The site on this target, the Bacteroidota DNA mismatch repair protein MutS or possibly one domain of it, posed a problem of mixed chemistry. A helix rich in carboxylates, interrupted by an arginine, lay beside strands and loops carrying both hydrophobic and charged groups. A binder had to cover this surface without stranding charges away from water.

Target sequence: MAKLKLDLHEIFNKSKELERSLNEIFQEAIDCKIDTIEIIHGKGTGQLKKRVLRFLQQPDIKNKYHRIDKDSKNFGRLFVYFKF

Starting nanobody sequence: QVQLQESGGGLVQSGGSLRLSCAASRNNFKVLSMGWYRQAPGNQRELVASIFEDDITIYVDSVKGRFTISRDIAENTVYLQMNSLNPEDTAVYYCKGLYGNGGDAEIYWGKGTQVTVSS

Computed backbone of the complex, before any changes:
């Protein structure tokens, strides 16, 4: 079962790169009908996590996935689940 | 930066076979997926096949059983074996790589190789 993992923990002050990376991984998942994306945003100050969550709440993004899981046991990552 | 170079395209008769190769330049990035897309005149570029970490593969329905994607990690090369070709497979075939480096992810495309299947 294919899963995409996007590791963003080292992305700094690069909001265009962040948004591009998220869009590219989403498009890959949709094109290939991959049902799970793991996004590693790191723990830090929480700013990267907040920006990832803001991306996921955009209406045109939110309608593409089924649900998200904010891993309560590992706060440095979250999962996006699709239903194809 | 990653550069992708396709080879192996050409003219083949219906029922024939071709093997495409896509060589990636040396890089320190992690390969998240590699794939083949194609674009016929007047159409949008469409997925053909992809290969992921752990060598999991996917195919569009129209090529299942006829095409096989594979890779040689040591040579930084992905392949597409195309058997039982028909004229509807005529297109420019593009290699796509999705790479990650811990800071972001980035897509790279090859320049494309023409595949023409005559009846």
């Amino acid at each position: 079962m294919a899963k995409l993992k996007l590791d963003l923990h080292e992305i700094f002050n690069k909001s265009k790169e962040l948004e591009r990376s998220l869009n590219e991984i989403f498009q890959e998942a949709i094109d290939c009908k991959i049902d799970t994306i793991e996004i590693i945003h790191g723990k830090g100050t929480g700013q990267l996590k907040k920006r990832v969550l803001r991306f996921l709440q955009q209406p045109d993004i939110k309608n593409k996935y089924h649900r998200i899981d904010k891993d309560s046991k590992n706060f440095g990552r979250l999962f996006v689940y699709f239903k194809f | 930066q990653v550069q992708l170079q396709e080879s192996g395209g050409g003219l083949v008769q219906s029922g024939g076979s071709l093997r495409l190769s896509c060589a990636a330049s040396r890089n320190n990035f992690k390969v998240l997926s590699m794939g083949w897309y194609r674009q016929a005149p007047g159409n949008q570029r469409e997925l053909v096949a992809s290969i992921f970490e752990d060598d999991i593969t996917i195919y569009v329905d129209s090529v299942k059983g006829r095409f096989t994607i594979s890779r040689d990690i040591a040579e930084n090369t992905v392949y597409l074996q195309m058997n039982s070709l028909n004229p509807e497979d005529t297109a420019v075939y593009y290699c796509k790589g999705l790479y990650g480096n811990g800071g972001d992810a980035e897509i790279y495309w090859g320049k494309g190789t023409q595949v023409t299947v005559s009846s």

Numbering is sequential along each chain, rather than following an antibody scheme. All structures, and all verdicts on whether binding rose, fell or held, were computed rather than measured. Each candidate was made by mutating the incumbent, the best nanobody so far, and was compared with it.

## Candidate 1: S33K

The binder's S33, in CDR1, hydrogen-bonded to E28 on the target helix. For S33K, the predicted outcome was a loss of affinity. The complex could not be modelled reliably. Lysine complements glutamate in charge, but it may have been too long for a space that suited serine.

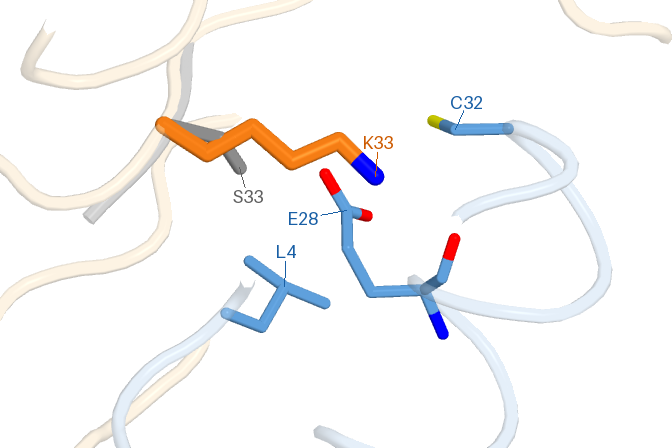
S33K beside target L4, E28 and C32, overlaid on the earlier pose, with the old side chain gray, the new one orange and target residues blue. Throughout, dashed lines are the polar contacts of just the one model drawn; the text counts only contacts that most of the models share.

## Candidate 2: L32Y, S33F

In CDR1, L32 grazed target K5 and I25, while S33 bonded to E28. Computed binding was judged far worse, and no dependable pose emerged. Phenylalanine cannot replace serine's hydrogen bond, and two adjacent rings may have crowded the interface.

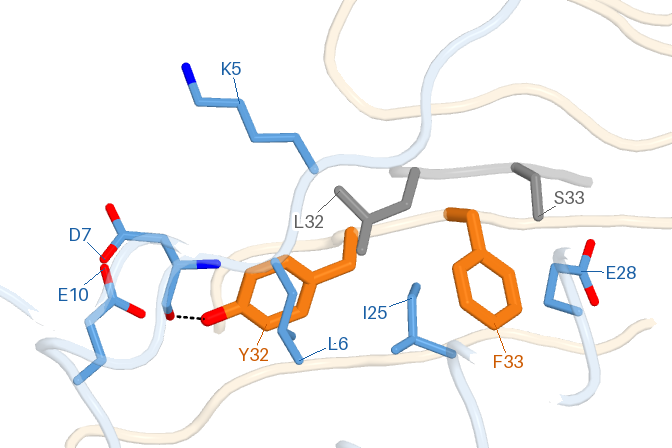
L32Y and S33F near target K5, I25 and E28.

## Candidate 3: F52R, L98N, G103P

F52 in CDR2 rested on the target's hydrophobic patch of A2, L4, C32 and I34. In CDR3, L98 lay against target E28, and G103 skimmed the region around E10. In silico, affinity declined sharply, leaving the placement uncertain. Two nonpolar contacts had been made polar and the loop stiffened, any of which could have been costly.

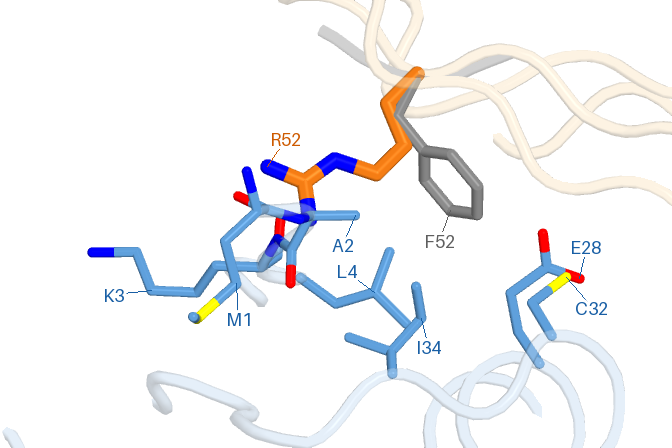
F52R overlaid on the earlier pose, among target A2, L4, C32 and I34.

## Candidate 4: F52E, L98V

These mutations again replaced F52 on the hydrophobic patch and L98 against target E28. The prediction was a large loss of affinity, with no trustworthy structure. A carboxylate probably suited neither the patch nor its acidic surroundings, although the shorter valine may have contributed.

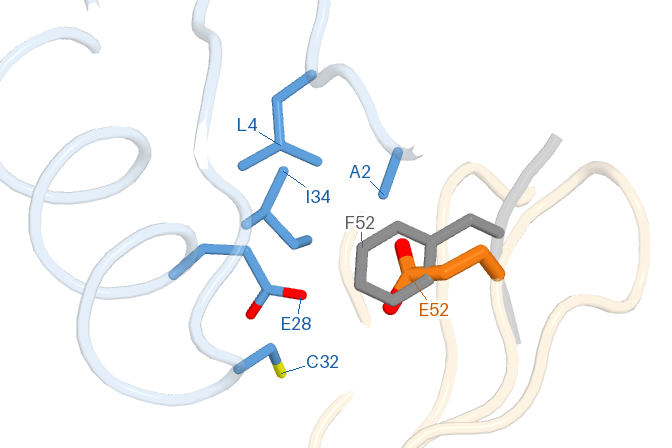
F52E with target A2, L4, E28, C32 and I34.

## Candidate 5: I56F, D104N, I107N

I56 in CDR2 covered target M1 and A2. In CDR3, D104 formed a salt bridge with target R20 but sat near the like-charged E17, and I107 leaned on E24. Modelled binding was judged much worse. Without a reliable pose, the effects of added bulk, lost charge and lost packing could not be separated.

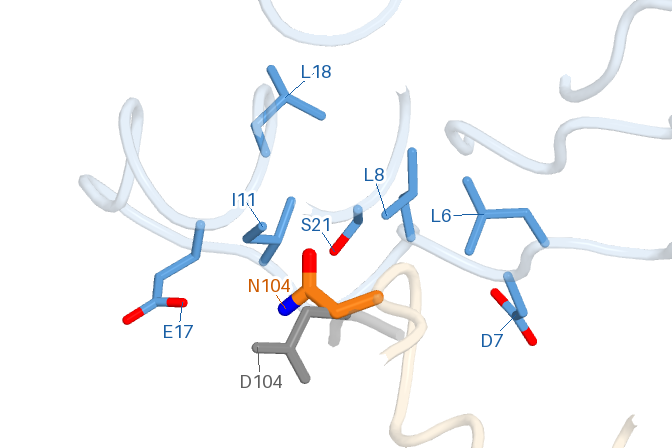
D104N overlaid on the earlier pose, near target I11, E17 and S21.

## Candidate 6: S33R, F52T, I56V

The original residues bonded to target E28 (S33), covered the hydrophobic patch (F52) and touched M1 and A2 (I56). In silico, affinity fell below the incumbent's, and the binding geometry was unresolved. Arginine may have been too long, like lysine before it, while both CDR2 mutations removed nonpolar surface.

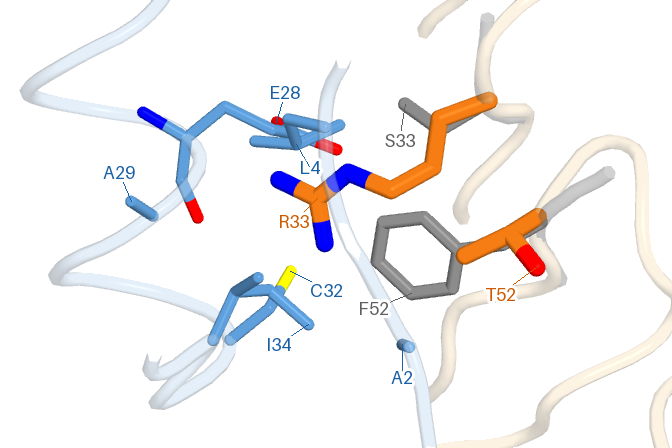
F52T and S33R overlaid on the earlier pose, near target L4, E28, C32 and I34.

## Candidate 7: I56L

This mutation only moved a branch point in the side chain touching target M1 and A2. The predicted outcome was weaker binding, with no credible pose. Shape may have mattered here, but the contacts offered no explanation.

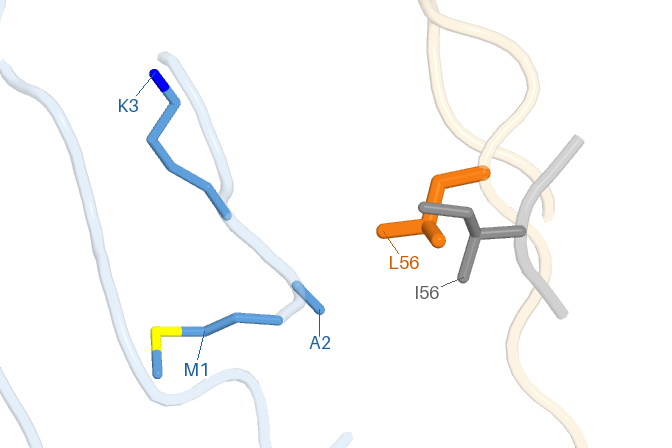
I56L beside target M1, A2 and K3.

## Candidate 8: L32K, A105P

L32 lightly touched target K5 and I25, and the backbone of A105 in CDR3 hydrogen-bonded to target S21. Computed binding was judged far worse, and the nanobody could not be placed with confidence. Proline lacks an amide hydrogen and might have disrupted that bond, while lysine could have been repelled by K5.

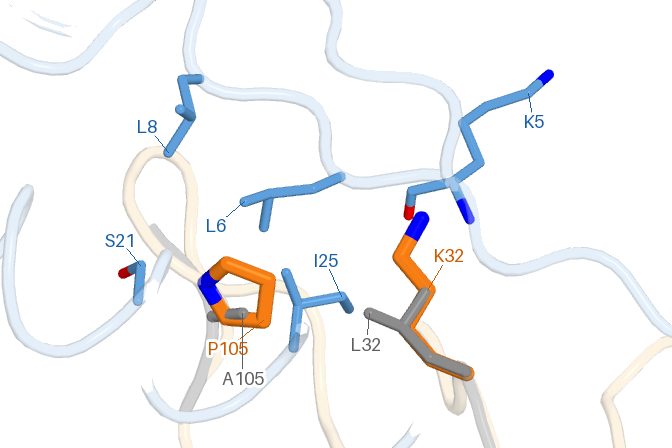
A105P and L32K overlaid on the earlier pose, near target K5, S21 and I25.

## Candidate 9: I56M, G100L, G102R

I56 touched target M1 and A2. In CDR3, G100 had no consistent partner, and G102 made backbone hydrogen bonds with target H9 and E10. In silico, affinity improved, and this candidate became the incumbent.

M56 lay against A2, L100 brushed L6 and D7, and R102 formed a salt bridge with E10. The binder's G103 gained a backbone bond to S21 and D104 settled against E17, while F52 lost contact with A2. The new charge pair plausibly helped, but no mutation was tested alone.

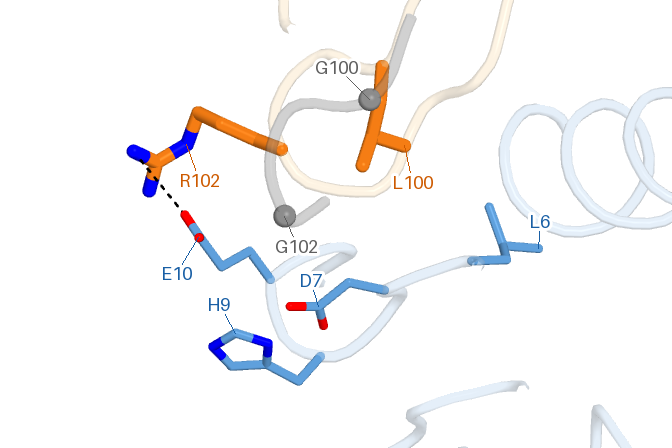
G102R and G100L with target L6, D7, H9 and E10.

## Candidate 10: F52Y, I58K

F52 now covered target L4, C32 and I34, and its CDR2 neighbor I58 also touched C32. The prediction was a loss of affinity. The nanobody adopted a different pose, with Y52 against target D31 and C32, hydrogen-bonding to D31, and K58 forming a salt bridge to the same aspartate. These bonds apparently did not repay leaving L4 and I34.

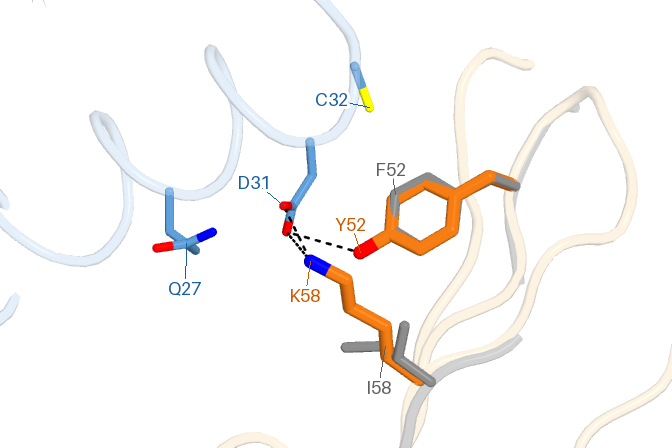
F52Y and I58K near target Q27, D31 and C32, with the old binder overlaid on the new pose.

## Candidate 11: D104I

D104 paired with target R20 while pressing against the acidic E17. Modelled binding was judged better, and D104I was carried forward. I104 nestled against target I11 and E17, and L100 gained packing with D7. Relieving repulsion and adding nonpolar contact seemingly outweighed the lost salt bridge.

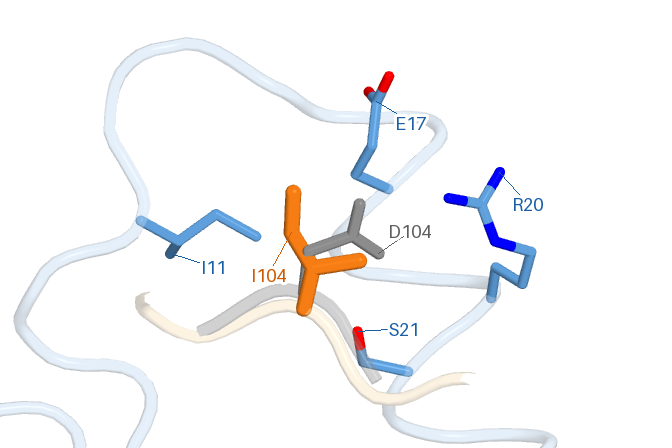
D104I among target I11, E17, R20 and S21.

## Candidate 12: I58R, I107T

I58 touched target C32, and I107 lay against E24. In silico, affinity rose over the incumbent's, and both mutations were kept. R58 hydrogen-bonded to the backbone of target K33 and formed a salt bridge with D35, while T107 hydrogen-bonded to E24. Each supplied a donor near target oxygen atoms, so either could have helped.

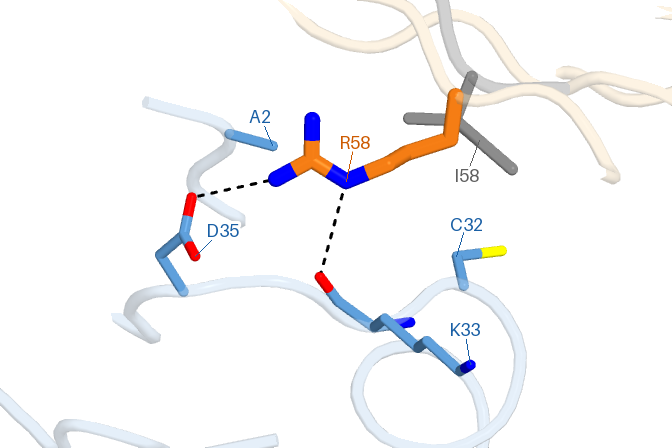
I58R with target C32, K33 and D35.

## Candidate 13: K96N

K96, at the base of CDR3, formed a salt bridge with target E28. The predicted outcome was a large loss of affinity, and no reliable pose remained. Asparagine is shorter and neutral, so this single mutation suggested that the charge pair anchored the interface.

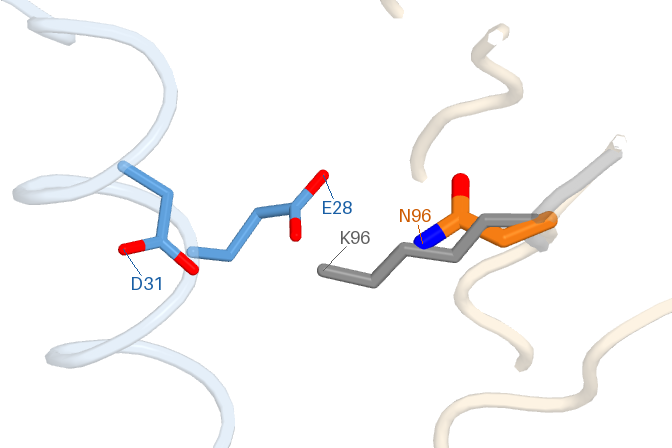
K96N overlaid on the earlier pose, beside target E28 and D31.

## Candidate 14: E53N, L98Y, E106D

E53 in CDR2 grazed target K5, L98 rested on E28, and E106 in CDR3 now only brushed R20. Computed binding was judged far worse. N53 had no lasting contact, Y98 lay against target E24 and I25, and D106 paired with R20 but approached the like-charged E24. R58 lost its bonds to K33 and D35, and M56 left M1. Repulsion or tyrosine's bulk may have shifted the binder.

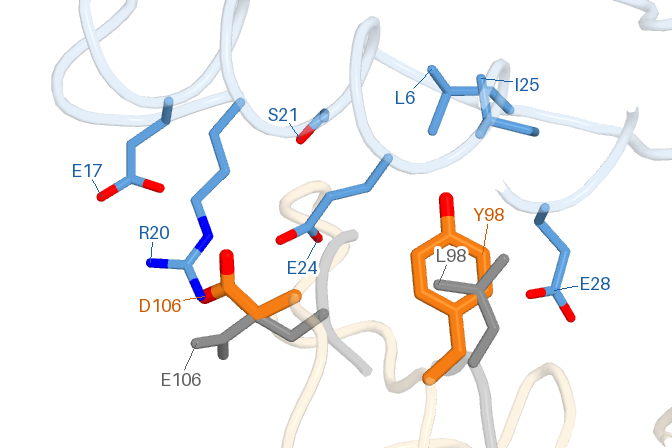
L98Y and E106D with target R20, E24, I25 and E28.

## Candidate 15: F52Y, K96L

F52 covered all of the hydrophobic patch, and K96 paired with target E28. In silico, affinity dropped steeply, without a dependable structure. Losing the lysine could have sufficed, as K96N suggested, so the tyrosine's share remained unclear.

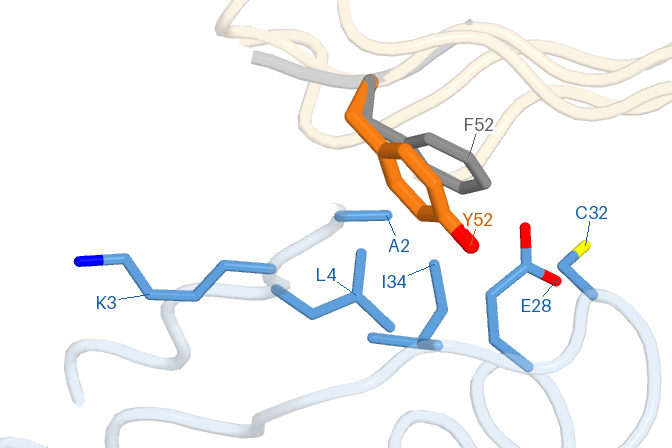
F52Y overlaid on the earlier pose, among target A2, L4, C32 and I34.

## Candidate 16: S50N, F52I, L100M

S50 in CDR2 skimmed target C32, F52 covered the patch, and L100 lay against D7. The prediction was essentially no change in affinity, so the incumbent stayed. I52 retained A2, L4 and I34, N50 took up C32, and M100 reached L6 as well as D7. An aromatic ring thus seemed dispensable, provided the patch stayed covered.

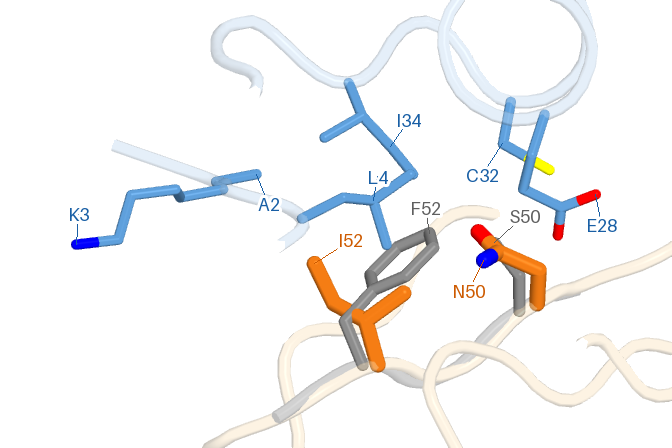
F52I and S50N with target A2, L4, C32 and I34.

## Candidate 17: M56R, R102G

M56 touched target M1 and A2, and R102 lay against E10. Modelled binding was judged worse. R56 contacted M1 and bonded to its backbone but left A2, G102 only grazed E10 and I11, and R58 lost its bond to K33. Reduced packing at either mutated position might explain the decline.

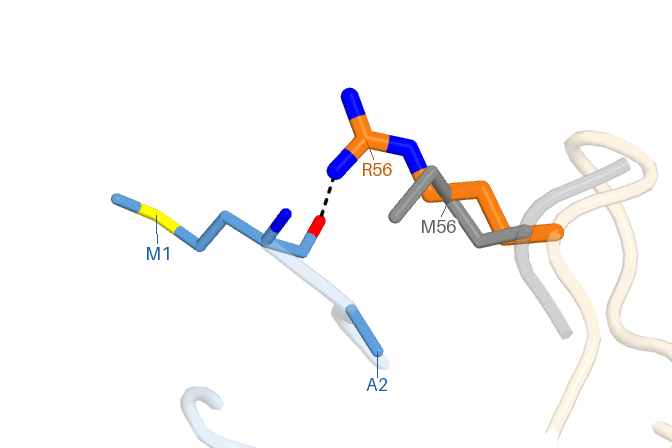
M56R beside target M1 and A2.

## Candidate 18: R58K

R58 bonded to the backbone of target K33 and paired with D35. In silico, affinity was on par with the incumbent's, and arginine was retained. K58 kept the backbone bond but lost the salt bridge, while K96 gained one with target D31. The D35 pairing therefore appeared replaceable.

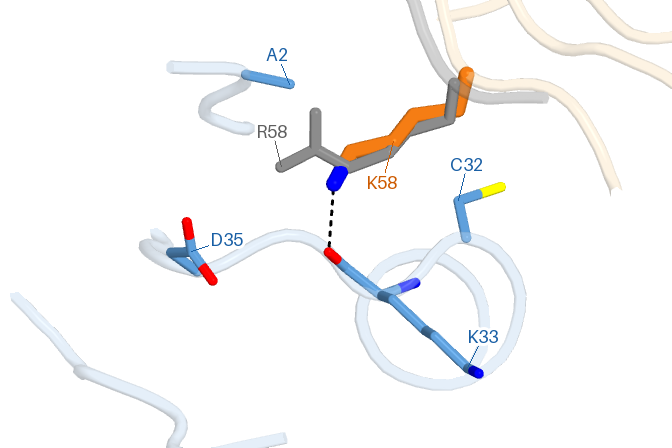
R58K with target C32, K33 and D35.

## What the target wants

The best design was candidate 12, carrying I56M, I58R, G100L, G102R, D104I and I107T. Its interface was modelled with confidence, and it was predicted to bind far better than the start.

Final sequence: QVQLQESGGGLVQSGGSLRLSCAASRNNFKVLSMGWYRQAPGNQRELVASIFEDDMTRYVDSVKGRFTISRDIAENTVYLQMNSLNPEDTAVYYCKGLYLNRGIAETYWGKGTQVTVSS

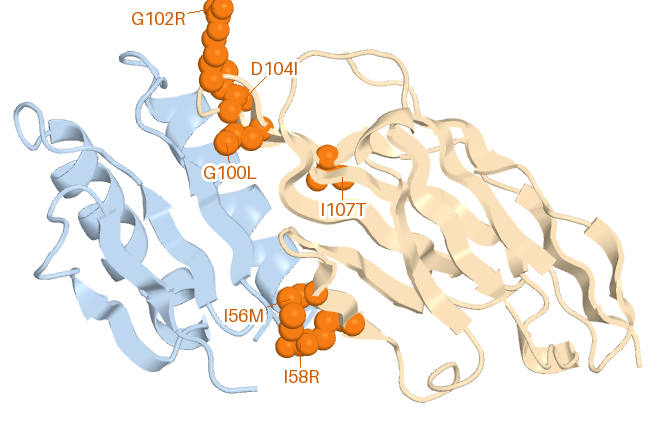
The final complex, with the target pale blue, the binder pale orange and side chains differing from the start as orange spheres.

The predictions favored surrounding target E28 with the binder's positively charged K96, small hydrogen-bonding S33 and nonpolar L98. They favored a hydrophobic side chain at binder position 52 over the A2, L4, C32 and I34 patch, and isoleucine instead of aspartate at 104, beside E17. With less certainty, since these arrived in groups, they favored methionine at 56, leucine or methionine at 100, arginine at 102 near E10, arginine or lysine at 58 near K33, and threonine at 107 for E24.

The changes to avoid were removing the lysine at 96, lengthening the side chain at 33 and placing leucine at 56. Charged or polar residues at 52, replacements for L98 and prolines at 103 or 105, whose backbones bonded to target S21, also accompanied predicted losses, though always alongside other mutations.